The target is a Streptomyces family 113 glycoside hydrolase, possibly just one domain of it: MDVIGIDAYWPLSEAPTRDTARLRRAWQPIRQELAAFARAQDRRVLFTEAGYVSQRGATTAPYSWTVSREPAPDEQAAAYRALLDSFTGRDWWAGVCWWMWDDWPDSGETPARLAYTPHGKPAEAVLREKWGAAQGTR

The starting binder is a nanobody: QVQLQESGGGLVQPGGSLRLSCAASGSIYTINDMGWYRQAPGKQREPVAISFFPGMSSYAEPVKGRFTISRDNAQNKVYLQMNSLKPEDTAVYYCWLRLLVGGRESWGQGTQVTVSS

Predicted complex (target, then binder):
């Protein structure tokens, strides 16, 4: 397998937002730079981790488990959709491994409704809509 | 390995300005985070400003509105424009780089900034 793995937790906004079109626009410069990088390395890029907590402000600090403690599953879903809209189908992009299929046991302050898991949240529906085979295209 | 070289430090009066520069060289992928940390005497090193790939920035609260980070990705340089300097900004300022592939951090040797009347 000839891919480069990157953890994809870049901020997409300076303020909380669930506007998918705005988030897609924020991805444009990132995608352009990653495409150039993939071409220069003659390799594909795999997002080895990416994810968004279901909290208000997840798009401003996606690497944070505890950005606001205010539920925002629609912000999470918009972030999932914007990423998949931006990268799906590009021949240099090998896919994404979404962070979090289990809760963090030692992070008892972060209940499932506020965590990275998309299970039982609008983001899960986005994944079903967008991803049938995409995670297998490495 | 990656080497980082800072410049632009010095002595300045309160309310003055300085511009720090840092050049990265060595084994660098073109995608990386760069930024500035500082360490005052007797304190721990703390983040000041970070330029996340490809251009989103984060600032420590004491410097918001006064400091501006910018970068030249083609030349692997990062800059810190420091305005309205206060005595509390006196510290050694370290250039910092994190490679997105592999996550390895690199640090410069530091440049002294002294704000004093």

Numbering runs sequentially along each chain, not by an antibody scheme. The target site combines a helix (I30, E33, L34, F37, Q41), a strand (I4 to I6) and loops (W10 to E14, R43, Y63). The binder's CDR1 lies against target F37, its CDR2 spans the helix and loops, and its CDR3 reaches target I4, W10 and F37. All structures and binding outcomes here are computer predictions, not measurements.

What does T30->S/P54->G do to the starting binder? It is predicted to boost binding greatly, and becomes the working design. In CDR1, serine only grazes target F37, as threonine did. In CDR2, proline rested on target I30, whereas glycine just brushes P29 and I30. Binder L100 also gains contact with target I6. Removing a rigid proline may let the loop settle better, though neither swap is tested alone.

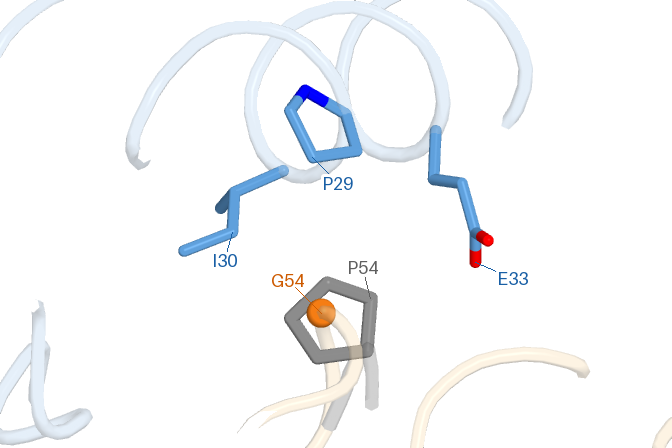
P54->G beside target P29, I30 and E33, with the old side chain gray, the new one orange and target residues blue. Throughout, dashed lines are the polar contacts of just the one model drawn; the text goes by what most predictions agree on, which may be fewer bonds.

How does F52->Y/M56->R fare in CDR2? It is inferior by the score and is dropped. Tyrosine hydrogen-bonds to target Y63 and keeps P11, but loses phenylalanine's packing against W10 and Y63. Arginine bonds to the target's L12 backbone while giving up methionine's contacts with S13 and E14, and binder L100 leaves target I6. The new hydrogen bonds may not repay the lost packing.

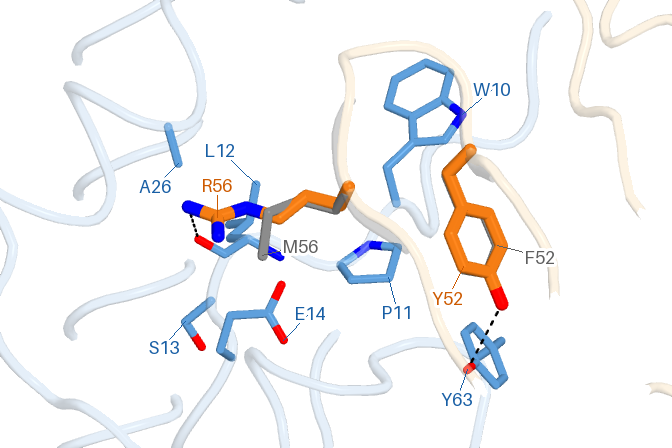
F52->Y/M56->R near target W10 to E14 and Y63.

What about D33->A/F53->W? The pair is computed to be very unfavorable, with no reliable placement on the target. In the working design, binder D33 of CDR1 skims target W10, while binder F53 nestles among target W10, I30, E33 and L34. Tryptophan may be too large for that space, or the aspartate may matter.

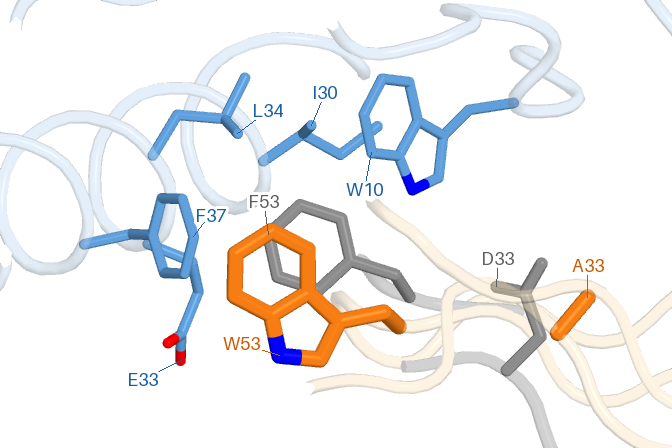
D33->A/F53->W with target W10, I30, E33 and L34.

What follows from D33->I/M56->H? Predicted binding diminishes sharply. The swaps remove a charge near target W10 and replace the flexible methionine lying along target P11, S13 and E14 with a shorter, ring-bearing side chain. The modelled complex is too uncertain for contacts to explain the loss.

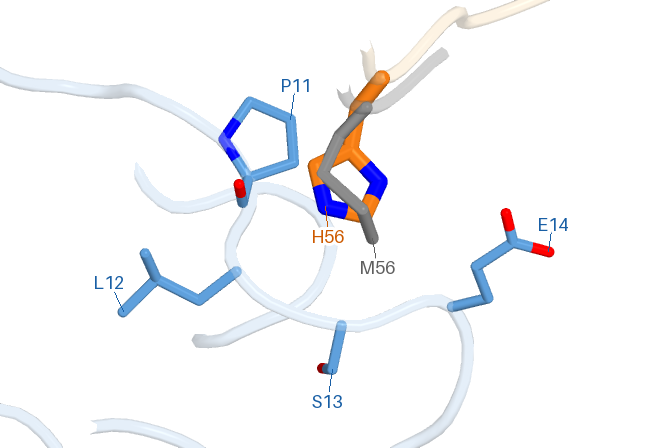
M56->H alongside target P11, L12, S13 and E14.

Where does M56->F/L100->I land? It is about level by the score, so the working design stands. Phenylalanine keeps methionine's partners and adds target L12 and A26. In CDR3, isoleucine meets target I6 and W10 just as leucine does. Touching more residues does not automatically improve a design.

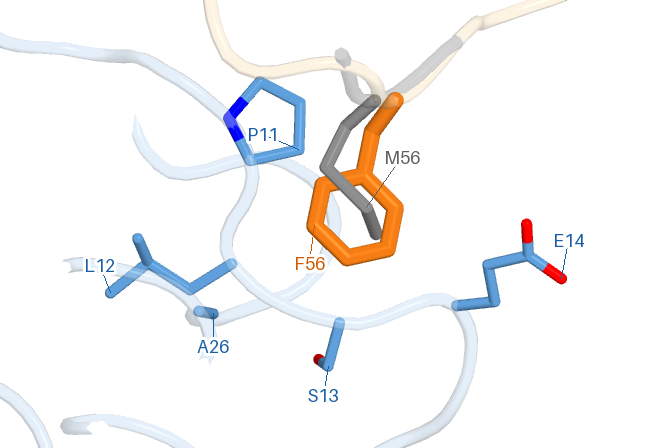
M56->F with target P11 to E14 and A26.

What is the effect of I31->W/F53->D? It is predicted to be very harmful, and no dependable binding arrangement emerges. Binder I31 of CDR1 normally leans on target F37, where tryptophan could crowd the helix. Aspartate at 53 would bring a negative charge beside target E33 and into the greasy patch of W10, I30 and L34. Either could be responsible.

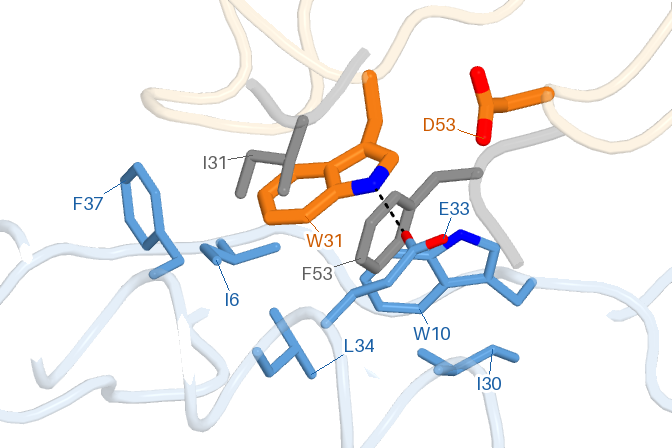
I31->W/F53->D among target W10, I30, E33, L34 and F37.

How does Y29->I/L100->V compare? It is predicted to be harmless but no real gain, and is not kept. In CDR1, tyrosine's contact with target F37 disappears, and isoleucine finds no lasting partner. Valine at 100 still reaches target I6 and W10, while binder V101 picks up I6. Binder Y29 may be dispensable, unless the CDR3 change offsets its loss.

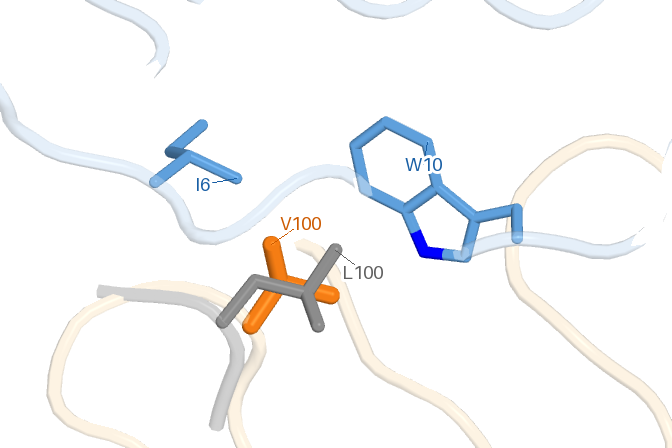
L100->V next to target I6 and W10.

What happens with D33->V/F53->K? This design is far inferior by the score, and its position on the target is uncertain. Lysine might seem a partner for target E33, but it would put a charge where phenylalanine covers target W10, I30 and L34. The aspartate near target W10 is also gone, so the cause stays open.

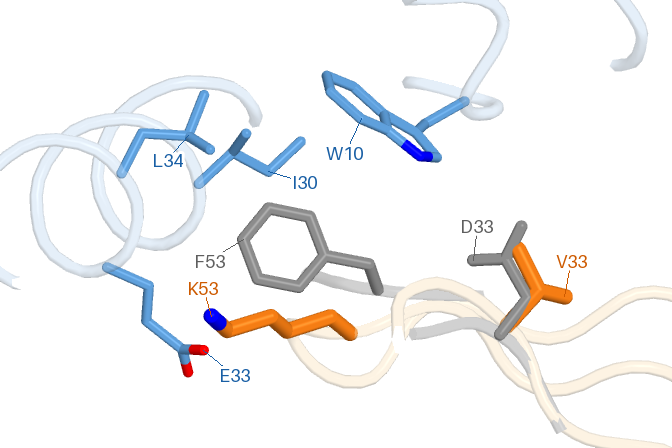
D33->V/F53->K laid onto the earlier design's pose, with target W10, I30, E33 and L34.

What does F53->L/M56->R bring? It is computed to be favorable and becomes the working design. Leucine lets go of target I30 but stays against W10, E33 and L34. Arginine lies along target P11, L12 and S13 and forms a salt bridge with E14, which neutral methionine could only touch. Elsewhere, the binder's G54 backbone hydrogen-bonds to target E33, binder Y29 reaches target Q41, and binder I31 reaches target I6. The same arginine made no salt bridge alongside F52->Y, so its value may depend on its neighbors.

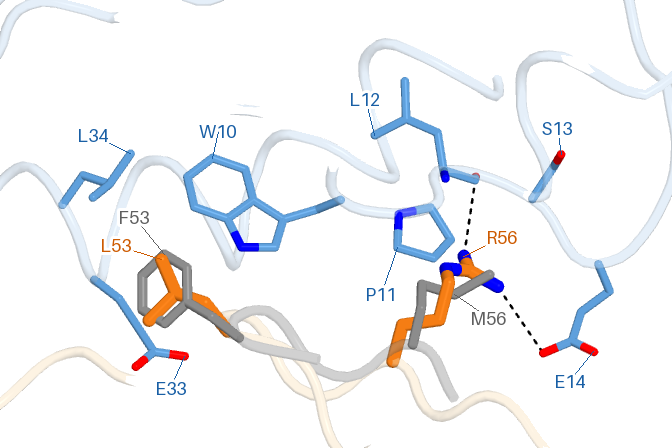
F53->L/M56->R with target W10 to E14, E33 and L34.

How does G54->P/R56->I turn out? It is predicted to diminish binding greatly. Isoleucine touches only target P11, forfeiting L12, S13 and the E14 salt bridge. Proline trades glycine's backbone bond to target E33 for one to W10 and presses against W10, I30, E33 and L34, while binder L53 loses the last two. Proline appears to displace its neighbor from the helix, though the lost charge pair may matter as much.

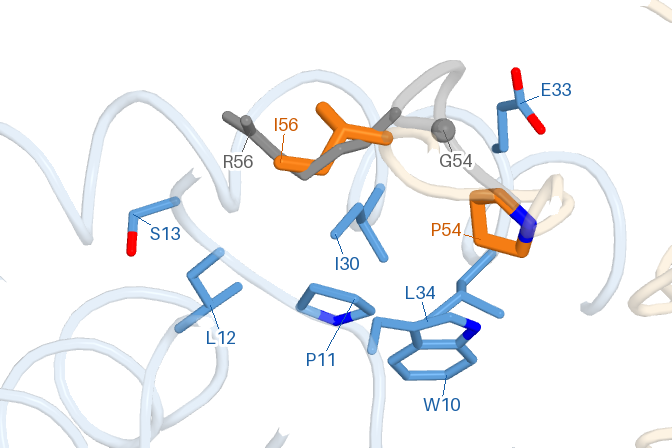
G54->P/R56->I near target W10 to S13, I30, E33 and L34.

What comes of F52->M/G55->L? The result is computed to be strongly unfavorable, with no trustworthy model of the complex. Methionine removes the ring that sat against target W10 and P11. Leucine adds bulk where glycine skirted target E33, and might strain the CDR2 turn.

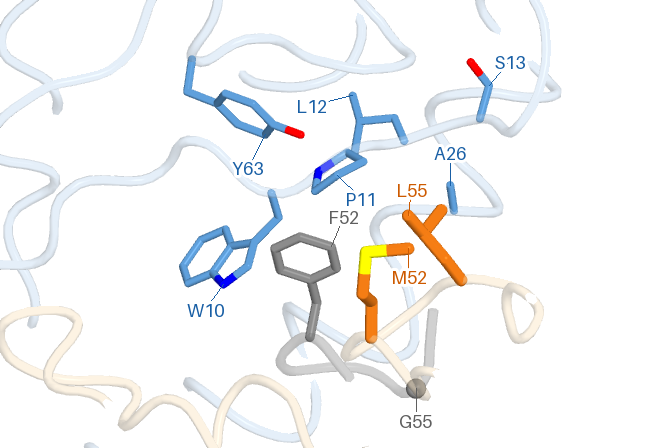
F52->M/G55->L with target W10 to S13, A26 and Y63.

What does L99->Q/V101->W do in CDR3? It is predicted to be helpful, and both swaps enter the working design. Position 99 has no consistent target partner before or after. Tryptophan retains valine's contacts with target I4 and F37 and extends to Q41 and R43. Binder I31 shifts from target I6 to L34, and binder Y29 releases target Q41. The broad ring plausibly supplies the gain by covering more surface, although an indirect effect of glutamine is possible.

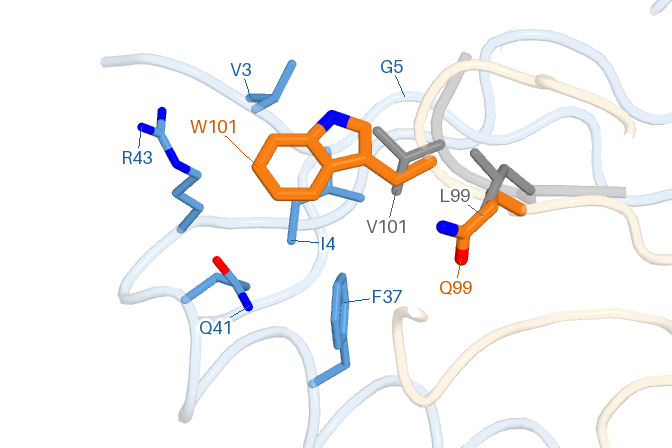
L99->Q/V101->W beside target I4, F37, Q41 and R43.

How about S30->F/F52->I? By the score it is far inferior, and the binder cannot be placed with confidence. A large ring replaces a serine that only brushed target E33 and F37, perhaps crowding the helix. Branched isoleucine may also substitute poorly for the flat phenylalanine among target W10, P11 and Y63.

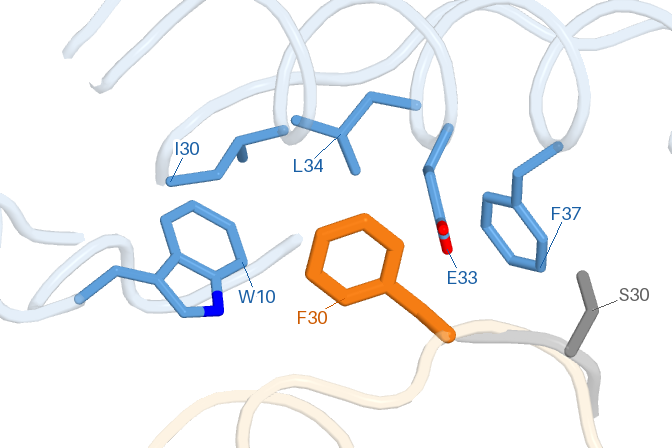
S30->F near target W10, I30, E33, L34 and F37.

Where does F52->A/W101->V lead? Predicted binding falls steeply. Alanine holds none of phenylalanine's contacts with target W10, P11 and Y63. Valine keeps target I4 and F37 but falls short of Q41 and R43, and binder R56 loses its packing against target L12. Both swaps strip away aromatic surface, which probably accounts for the drop.

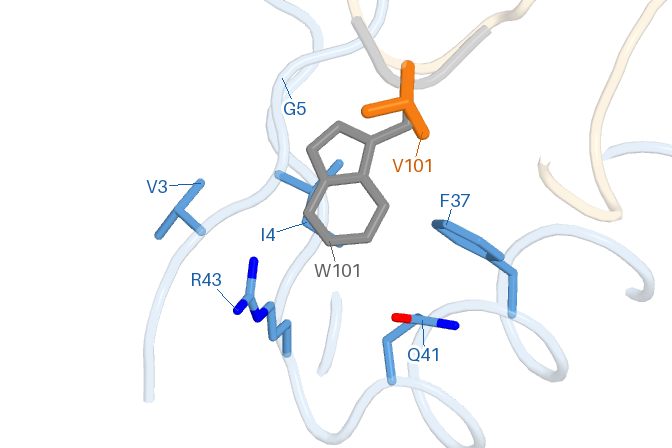
W101->V with target I4, F37, Q41 and R43.

What results from G54->D/L100->G? The pair is predicted to be very harmful, leaving the binding geometry unresolved. Aspartate could repel target E33, to which the glycine backbone was bonded. Glycine at 100 removes the side chain resting on target W10 and may loosen CDR3.

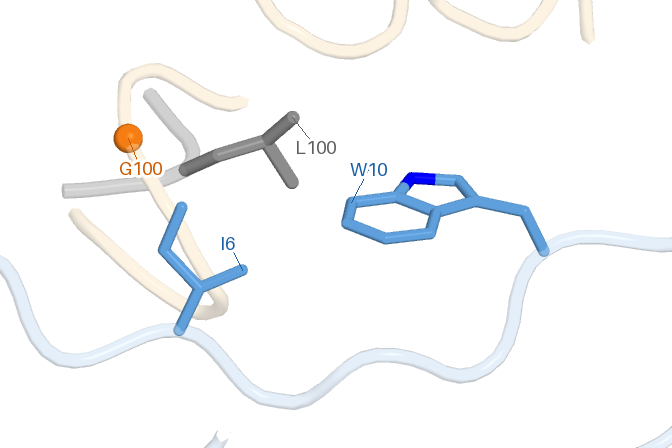
L100->G laid onto the earlier design's pose, with target I6 and W10.

The best design carries T30->S/F53->L/P54->G/M56->R/L99->Q/V101->W. It is far superior to the start by the score, with a confidently predicted interface: QVQLQESGGGLVQPGGSLRLSCAASGSIYSINDMGWYRQAPGKQREPVAISFLGGRSSYAEPVKGRFTISRDNAQNKVYLQMNSLKPEDTAVYYCWLRQLWGGRESWGQGTQVTVSS

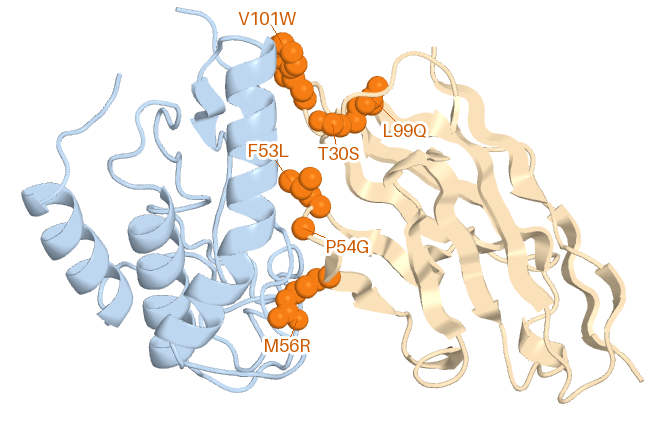
The whole final complex, with the target pale blue, the binder pale orange and side chains that differ from the start as orange spheres.

For this target, the predictions favor a hydrophobic interface with a few well-placed polar links. In CDR2, that means phenylalanine at 52 against target W10, P11 and Y63, a moderately sized nonpolar residue such as leucine at 53 against target W10 and L34, glycine at 54 with its backbone bonded to target E33, and arginine at 56 where it can pair with target E14. In CDR3, they favor an aliphatic side chain at 100 on target W10, and tryptophan at 101 across target I4, F37, Q41 and R43. In CDR1, isoleucine at 31 covers target L34 and F37, while position 29 seems more forgiving.

Because the swaps come in pairs, the cautions are inferences. The predictions disfavor binders with a charge or tryptophan at 53, proline or aspartate at 54, added bulk at 30, 31 or 55, glycine at 100, or a replacement for D33 or F52.